# Editing a minibinder against a DUF718 protein

An arginine on one of the target's helices reaches out to hydrogen-bond with the binder's backbone, beside a largely nonpolar patch where helix meets strand. The target is a DUF718 domain-containing protein from Pseudomonadota, and the binder is a 63-residue minibinder with two helices joined by a loop.

Target sequence: MSKYISTVRFLVKDGAGDEFVARHEANFHVAEVAQSFIVKTGERTFAFVAIFDSEQRLIDARPKMIASLDSVRDLLEEISPELGVTDPASGPIVFER

Starting binder: FSGLSREERRRLRRIIKRIRKPLHRRLESIEYFGPPVSEEEERAAERIRRRLRILARIDKALR

Folding the sequences together gives this model.
């Protein structure tokens, strides 16, 4: 059974980084997630990472994950017309040390 | 398109942005954080992505 990882990159409005993290901390309550992180990758760029014990756990969690996104949506800028405000990438974990 | 003023292009870009927002929201409900749950949802996501690509090309042409 493969663990599953989901990543999402965000562009946060100028000056909104601390509030973005604070709102995520306050509103992210998803029991299906085994482990998660907010990563600051630049002045206004962040990544969310969530690890699930299985793909089904992610599917079950999706409504709660979207609710968490909605709680910070007003702090986000459009990354591109194609992506909108999120740049997601997800998949099974194929190597873990 | 040719012959449009800068203000007309900005107005069209705002309209296109309004059309894109619900498409992104629908796509999120199908595949945010992971795969679609069914073949029907996968096909719906493909249709949405095609529409978004067209709208992105129009937006770039209006810059």
């Amino acid at each position: 059974m493969s663990k599953y990882i989901s990543t999402v990159r965000f562009l946060v409005k100028d000056g909104a980084g601390d509030e973005f993290v604070a709102r995520h901390e306050a509103n992210f309550h998803v029991a299906e997630v085994a482990q998660s992180f907010i990563v600051k990758t630049g002045e206004r760029t962040f990544a969310f990472v969530a690890i699930f014990d299985s793909e089904q756990r992610l599917i079950d969690a999706r409504p709660k994950m979207i609710a968490s996104l909605d709680s910070v949506r007003d702090l986000l800028e459009e990354i591109s017309p194609e992506l909108g405000v999120t740049d997601p990438a997800s998949g099974p974990i194929v190597f873990e040390r | 398109f040719s012959g449009l003023s800068r203000e007309e292009r900005r107005r069209l870009r705002r309209i296109i942005k309004r059309i894109r927002k619900p498409l992104h929201r629908r796509l999120e409900s199908i595949e945010y954080f992971g795969p679609p749950v069914s073949e029907e949802e996968e096909r719906a996501a493909e249709r949405i992505r095609r529409r978004l690509r067209i709208l992105a090309r129009i937006d770039k042409a209006l810059r």

All structures and effects on binding described here are computed, and none has been tested by experiment.

That arginine is target Arg62, which bonds to the backbone of binder Ile30, Tyr32, Gly34 and Pro35. The binder's loop covers the nonpolar patch, its first helix meets target Arg73 and Glu78, and both its helices approach the target loop around Pro81. Each step edits the working design, meaning the best binder so far.

## Step 1: Phenylalanine 33 to alanine

Problem. What happens when an aromatic side chain in the loop shrinks to a methyl group?

Solution. The result is a better predicted binder, and alanine is carried forward. Binder Phe33 lies against target Ser6, Val8, Phe48, Leu58 and Met65. Alanine gives up that packing but keeps the backbone hydrogen bond to target Ser6, while binder Ala56 gains contact with target Pro81. The contacts alone do not explain the gain; perhaps the loop settles more easily without the ring.

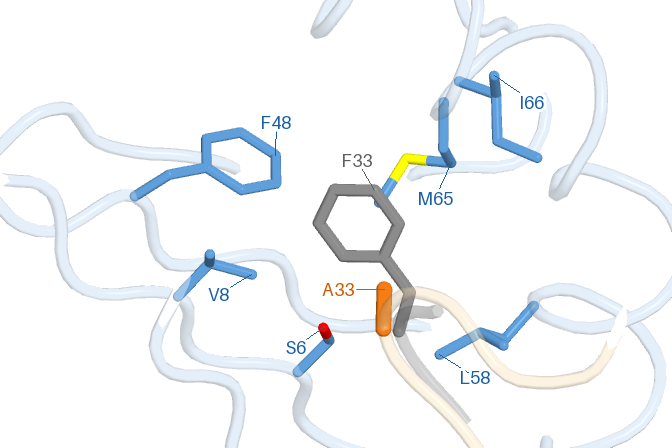
Phenylalanine 33 to alanine, with the old side chain gray, the new one orange, and target residues including Ser6, Phe48 and Met65 blue. Dashes in these pictures mark polar contacts in a single prediction; the text counts only contacts that most of the models share.

## Step 2: Serine 29 to glutamate, alanine 33 to tyrosine

Problem. How do an acid in the first helix and a phenol in the loop fare?

Solution. They make a far poorer predicted binder and are dropped. Binder position 29 still only grazes target Arg62 and Ile66. Tyrosine packs against target Ser6, Val8, Phe48 and Met65, while binder Arg25 loses its packing on target Arg73. Renewed bulk in the loop may be responsible, though neither edit is isolated.

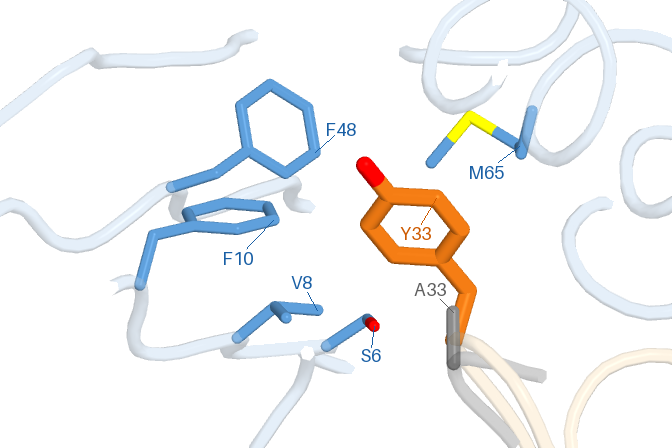
Alanine 33 to tyrosine, near target Ser6, Val8, Phe48 and Met65.

## Step 3: Alanine 33 to tyrosine, proline 35 to glycine

Problem. What if that tyrosine comes with a more flexible loop?

Solution. This is a much poorer predicted binder, so the working design stands. Binder Pro35 normally rests on target Tyr4 and Glu55, but the variant cannot be placed reliably. Adding bulk while removing proline's rigidity plausibly disturbs the loop's shape.

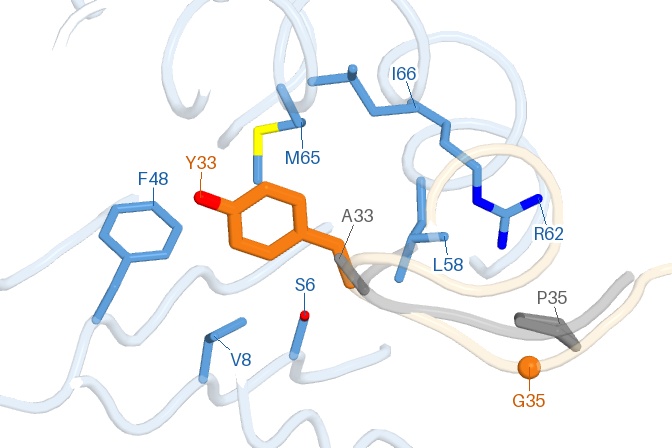
Alanine 33 to tyrosine and proline 35 to glycine, with target Ser6, Phe48 and Arg62.

## Step 4: Arginine 20 to tryptophan, alanine 33 to arginine

Problem. What follows when the first helix loses a positive charge and the loop gains one?

Solution. Predicted binding is far poorer, and both edits are discarded. No dependable bound structure emerges. Tryptophan cannot reproduce binder Arg20's salt bridge to target Glu78, and a long, charged side chain at binder position 33 probably suits the nonpolar patch badly.

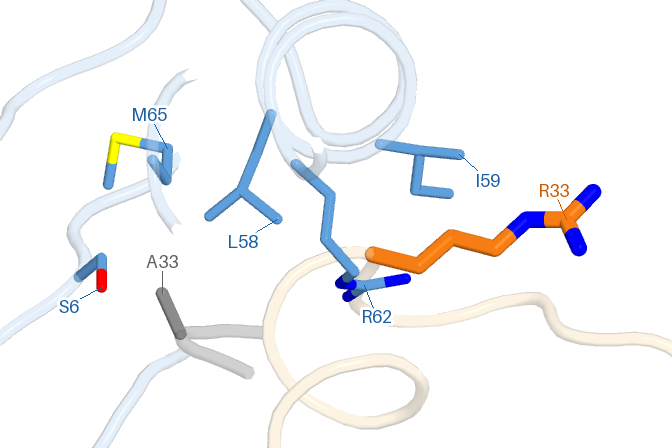
Alanine 33 to arginine, laid onto the earlier design's pose near target Ser6, Leu58 and Arg62.

## Step 5: Histidine 24 to arginine, tyrosine 32 to threonine

Problem. How does the binder respond to replacing rings in its first helix and loop?

Solution. It becomes a far poorer predicted binder, and neither edit stays. Binder His24 hydrogen-bonds to the backbone of target Pro81 and touches Leu83 and Gly84. Binder Tyr32 spans target Val8, Met65, Ile66, Leu69 and Thr86, a surface that threonine is probably too short to cover. The variant's placement is uncertain, and either edit could be responsible.

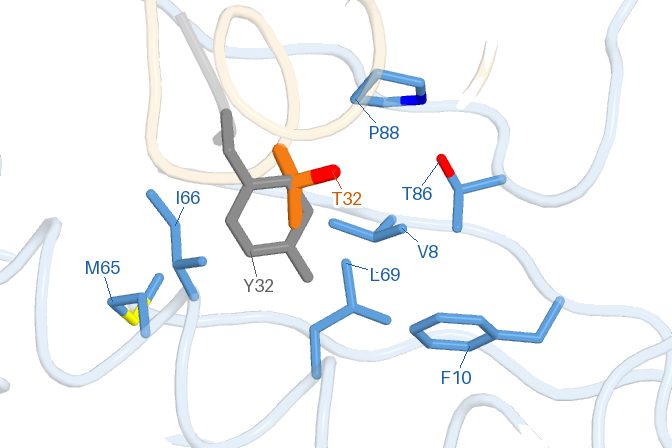
Tyrosine 32 to threonine, with target Val8, Met65, Ile66 and Leu69.

## Step 6: Glycine 34 to tyrosine

Problem. What does giving this loop position a side chain do?

Solution. This edit alone yields a far poorer predicted binder, so glycine stays. Tyrosine packs against target Leu58, Ile59 and Arg62, but its backbone bonds to target Ser90 instead of Arg62. Binder Tyr32 also loses its backbone bond to that arginine. Glycine permits unusual backbone angles, which may let the loop present its carbonyls to target Arg62, and extra packing apparently cannot compensate.

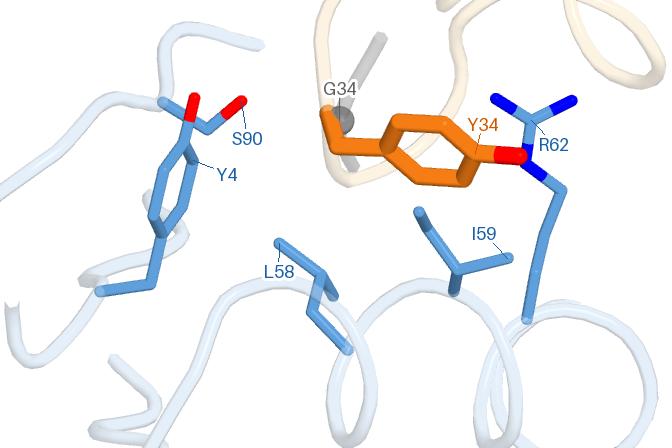
Glycine 34 to tyrosine, among target Leu58, Ile59, Arg62 and Ser90.

## Step 7: Lysine 17 to methionine, arginine 20 to proline

Problem. What comes of neutralizing these charges in the first helix?

Solution. The variant is a poorer predicted binder and is set aside. Binder position 17 trades a faint contact with target Glu78 for one with Pro81. Proline loses binder Arg20's salt bridge to target Glu78 and its packing on Pro81, which binder Ala56 also leaves. Lacking a backbone amide hydrogen, proline may distort the helix as well.

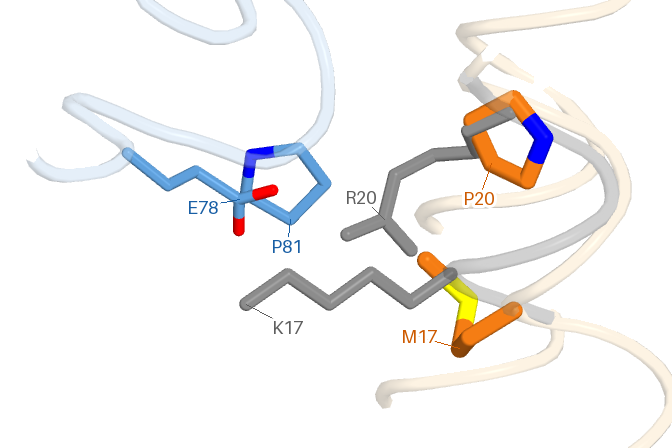
Arginine 20 to proline and lysine 17 to methionine, beside target Glu78 and Pro81.

## Step 8: Proline 35 to glycine, alanine 56 to aspartate

Problem. How does a looser loop combine with an acid in the second helix?

Solution. The combination is a poorer predicted binder and is not kept. Glycine loses proline's packing on target Tyr4 and Glu55, and its backbone bond moves from target Arg62 to Ser90. Aspartate still touches target Pro81 but leaves Glu82, possibly because the two acids repel.

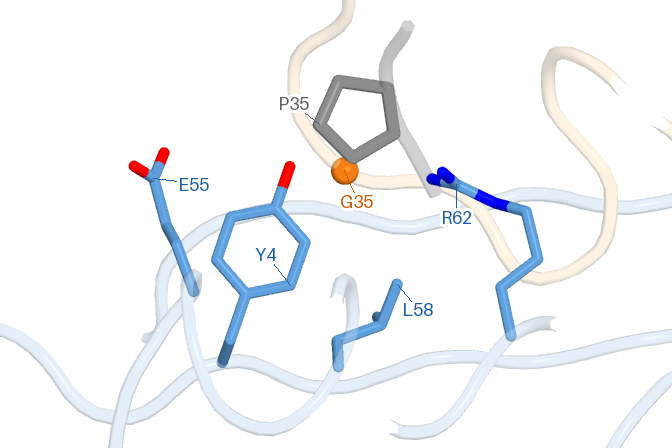
Proline 35 to glycine, near target Tyr4, Glu55, Leu58 and Arg62.

## Step 9: Glutamate 28 to tyrosine, tyrosine 32 to leucine

Problem. What if the first helix gains a ring while the loop loses one?

Solution. A much poorer predicted binder results, leaving the working design unchanged. The variant has no trustworthy bound arrangement. Tyrosine lacks the charge for binder Glu28's salt bridge to target Arg73, and leucine, although nonpolar, may cover the patch less fully than binder Tyr32.

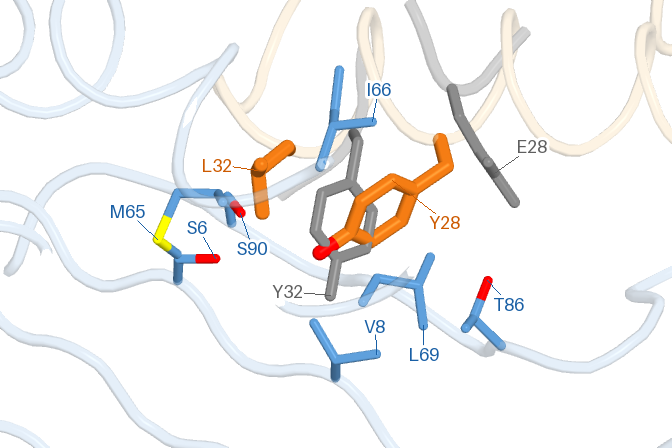
Tyrosine 32 to leucine and glutamate 28 to tyrosine, with target Val8, Ile66 and Leu69.

## Step 10: Alanine 33 to histidine, lysine 60 to histidine

Problem. What do histidines in the loop and second helix do?

Solution. They give a poorer predicted binder and are dropped. Binder His33 hydrogen-bonds to target Ser6 and restores the original phenylalanine's packing, but binder Pro35 leaves target Tyr4. Binder Lys60 has no lasting contact, whereas His60 bonds to target Glu82 and, along with binder Asp59, touches target Pro81. Added contacts need not help: every ring tried at binder position 33 is consistent with crowding.

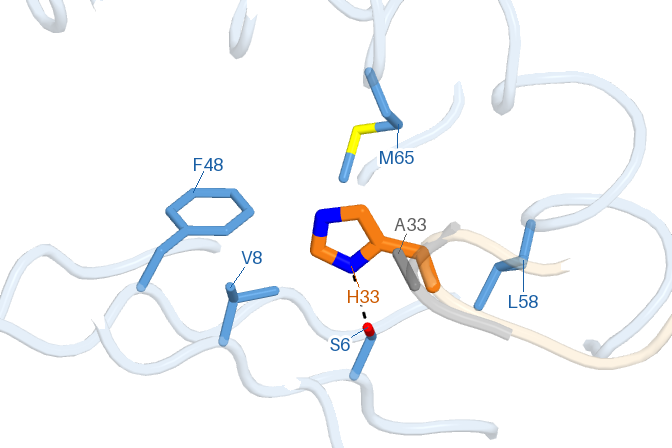
Alanine 33 to histidine, among target Ser6, Val8, Phe48, Leu58 and Met65.

## Step 11: Isoleucine 16 to leucine, serine 29 to glutamine

Problem. How do an isomer swap and a longer polar side chain affect the first helix's fit?

Solution. The outcome is a better predicted binder, and both edits join the working design. Binder position 16 has no steady contact before or after, and position 29 still just brushes target Arg62 and Ile66. Binder Asp59 gains contact with target Pro81. Direct contacts explain little, but both new residues favor helices more than the old ones and may steady this segment.

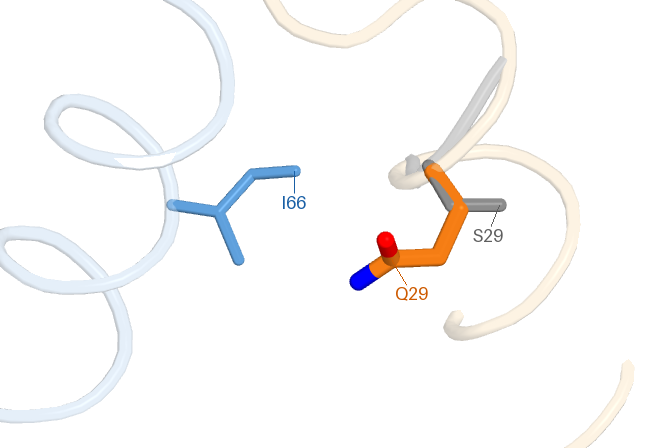
Serine 29 to glutamine, beside target Ile66.

## Step 12: Serine 38 to threonine, arginine 49 to lysine

Problem. What effect do conservative edits in the loop and second helix have?

Solution. Together they make a better predicted binder and are carried forward. Neither position holds a contact with the target in either design, so the contacts leave this gain unexplained.

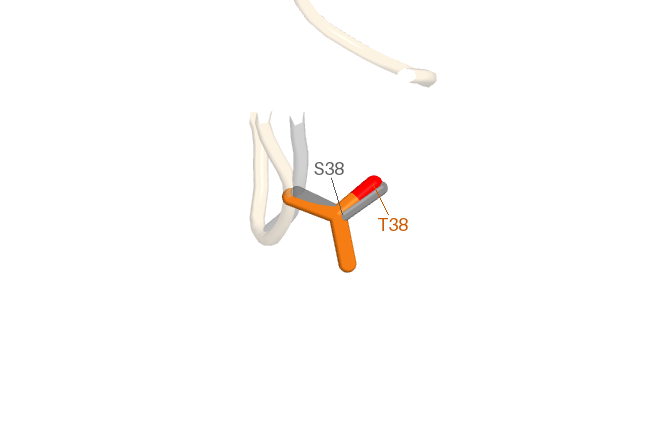
Serine 38 to threonine, with no target residue near enough to draw.

## Step 13: Proline 35 to tyrosine, aspartate 59 to leucine

Problem. What follows from another aromatic loop residue and one less acid in the second helix?

Solution. The design is a far poorer predicted binder and is discarded. Tyrosine keeps the backbone bond to target Arg62 but moves from target Tyr4 and Glu55 to Ser90, Gly91 and Pro92. Leucine loses aspartate's contact with target Pro81. Among other shifts, binder Tyr32 loses its bond to target Arg62, and binder Arg25 pairs with target Asp70, suggesting that the whole binder sits differently.

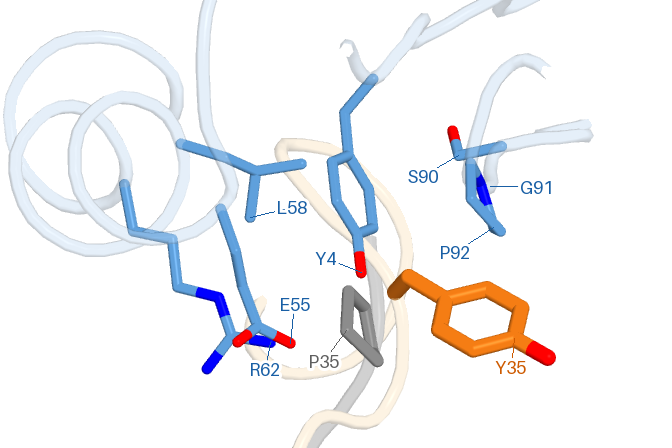
Proline 35 to tyrosine, with target Tyr4, Glu55, Arg62, Ser90 and Pro92.

## Step 14: Valine 37 to phenylalanine, alanine 56 to leucine

Problem. How do larger nonpolar side chains fare in the loop and second helix?

Solution. Predicted binding is much poorer, so the smaller residues stay. Phenylalanine leans on target Arg62, whereas valine meets target Ile59; leucine keeps alanine's partners. Despite new contacts elsewhere, binder Ile30 loses its backbone bond to target Arg62, and binder Pro35 leaves target Tyr4 and Glu55. The added bulk may displace the loop.

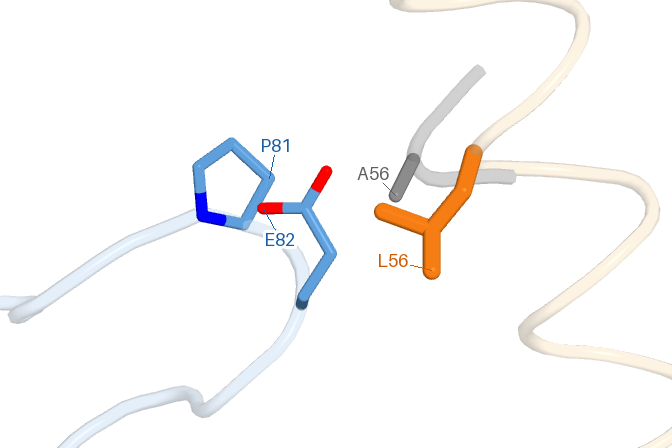
Alanine 56 to leucine, beside target Pro81 and Glu82.

## Step 15: Glutamine 29 to glutamate, arginine 51 to isoleucine, lysine 60 to arginine

Problem. What happens when charged groups change on both helices?

Solution. This is a better predicted binder and becomes the working design. Unlike the lysine, binder Arg60 forms a salt bridge with target Glu82, though binder Asp59 leaves target Pro81. Binder position 29 stays marginal, and position 51 has no steady contact. Arginine's longer reach to the acid is a plausible cause, but the edits are not tested separately. Glutamate's acceptance here also hints that tyrosine is the difficulty in step 2.

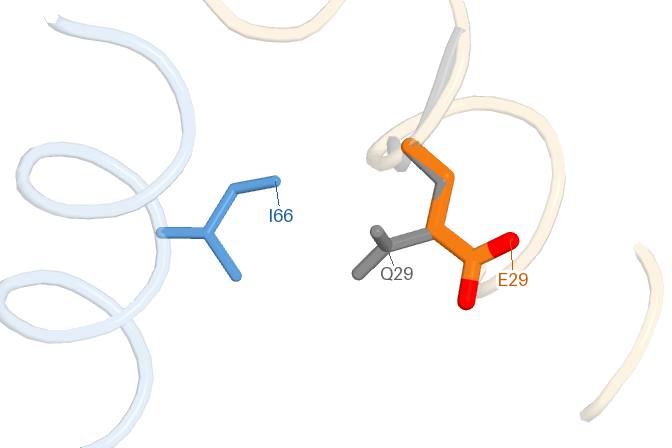
Glutamine 29 to glutamate, near target Ile66.

## Step 16: Histidine 24 to serine, arginine 25 to tryptophan

Problem. What if one residue in the first helix shrinks while its neighbor turns aromatic?

Solution. The pair makes a far poorer predicted binder and is rejected. Its position on the target is unresolved. Tryptophan removes a positive charge near target Arg73, but any relief may be outweighed by its bulk or by losing binder His24's fit against target Pro81, Leu83 and Gly84.

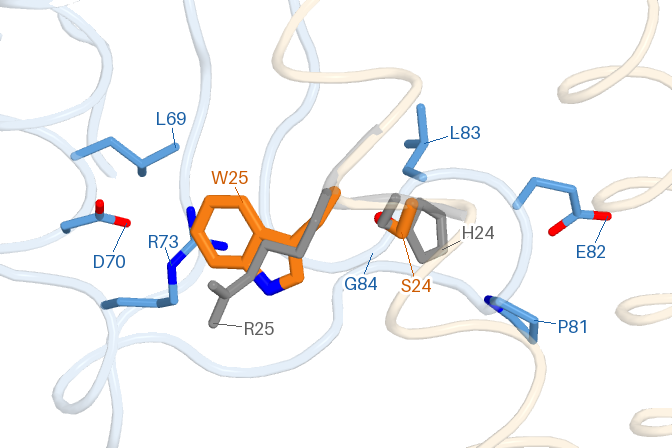
Arginine 25 to tryptophan and histidine 24 to serine, laid onto the earlier design's pose near target Arg73, Pro81 and Leu83.

## Step 17: Arginine 63 to alanine

Problem. What does trimming the binder's terminal side chain do?

Solution. The variant is a comparable predicted binder, and the working design keeps arginine. Only a glancing contact with target Pro81 disappears, suggesting that this side chain contributes little.

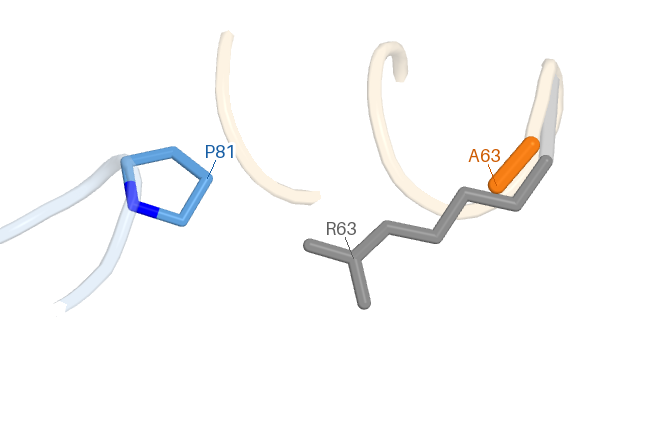
Arginine 63 to alanine, near target Pro81.

## Step 18: Glutamate 28 to lysine, glutamate 31 to aspartate, leucine 52 to serine

Problem. How does a charge reversal in the first helix combine with shorter side chains in the loop and second helix?

Solution. A far poorer predicted binder emerges, and no edit is retained. The complex cannot be modeled with confidence. Lysine would face target Arg73 with a like charge in place of a salt bridge, a likely penalty. Binder Glu31 only skims target Arg62, and binder Leu52 target Pro81 and Glu82, though editing them could alter the binder's own shape.

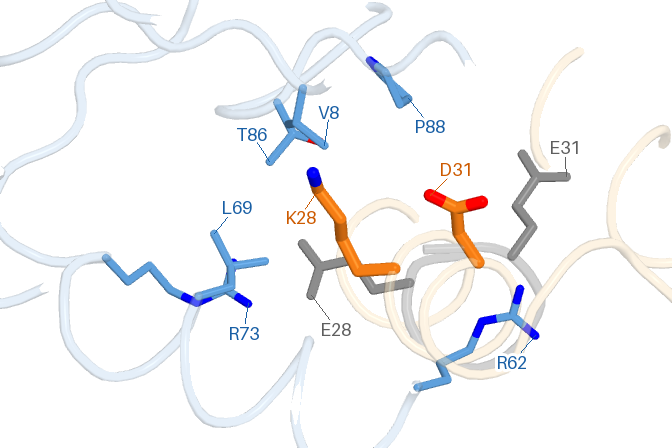
Glutamate 28 to lysine and glutamate 31 to aspartate, laid onto the earlier design's pose near target Arg62, Leu69 and Arg73.

## Step 19: Glutamate 28 to tryptophan, tyrosine 32 to valine, arginine 60 to asparagine

Problem. What comes of removing a charge from each helix and a ring from the loop?

Solution. The result is a much poorer predicted binder, and the working design stands. The salt bridges to target Arg73 and Glu82 vanish. Tryptophan packs against target Val8, Leu69 and Pro88, while valine touches only target Arg62, abandoning tyrosine's nonpolar patch. Binder Ala33 loses its bond to target Ser6, and binder Pro35 leaves target Tyr4. Gains elsewhere, including a salt bridge from binder Arg25 to target Asp70, apparently fall short.

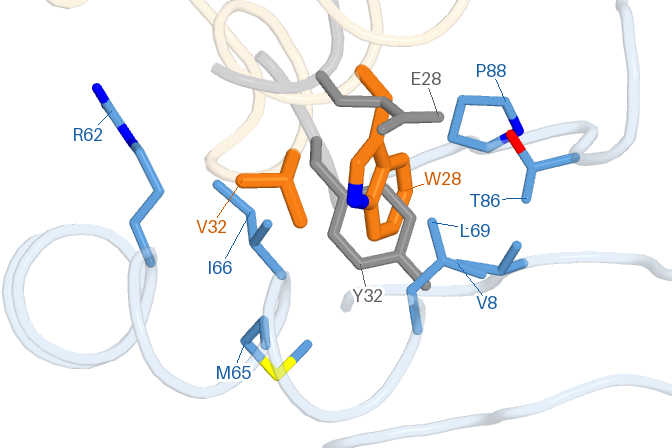
Tyrosine 32 to valine and glutamate 28 to tryptophan, with target Val8, Arg62, Leu69 and Pro88.

## The resulting design

The best design is that of step 15, a far better predicted binder than the start, with a confidently modeled interface. Its new residues are Leu16, Glu29, Ala33, Thr38, Lys49, Ile51 and Arg60.

Final binder: FSGLSREERRRLRRILKRIRKPLHRRLEEIEYAGPPVTEEEERAAERIKRILRILARIDRALR

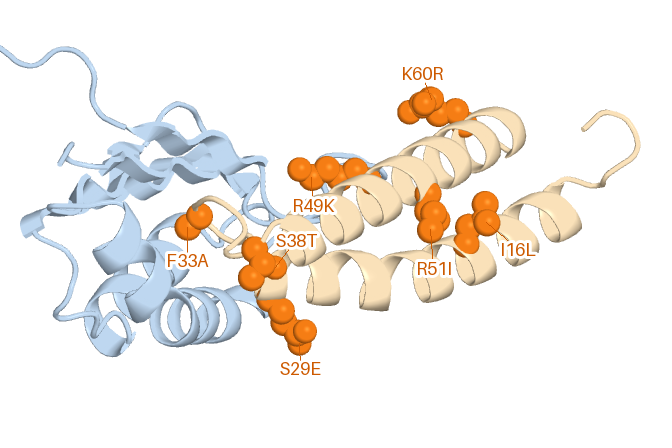
The whole final complex, with the target pale blue, the binder pale orange and side chains that differ from the start as orange spheres.

## What this target wants

The predictions favor a binder loop whose backbone meets target Arg62 and Ser6. In that loop they favor a broad aromatic Tyr32 for the nonpolar patch, small Ala33 and Gly34, rigid Pro35 and compact Val37. The preferences at binder positions 33 and 34 rest on single edits, while the others are inferred from combinations.

On the helices, the predictions favor complementary charges: binder Arg20 with target Glu78, binder Glu28 with target Arg73, and binder Arg60 with target Glu82. Against the target's Pro81 loop, they favor the hydrogen-bonding ring of binder His24 and a small, neutral Ala56.

They argue against bulk at binder positions 33 and 34, replacing Pro35, shrinking Tyr32, putting proline at position 20 and giving up those salt bridges. Extra packing is not expected to help when it costs the loop its backbone hydrogen bonds.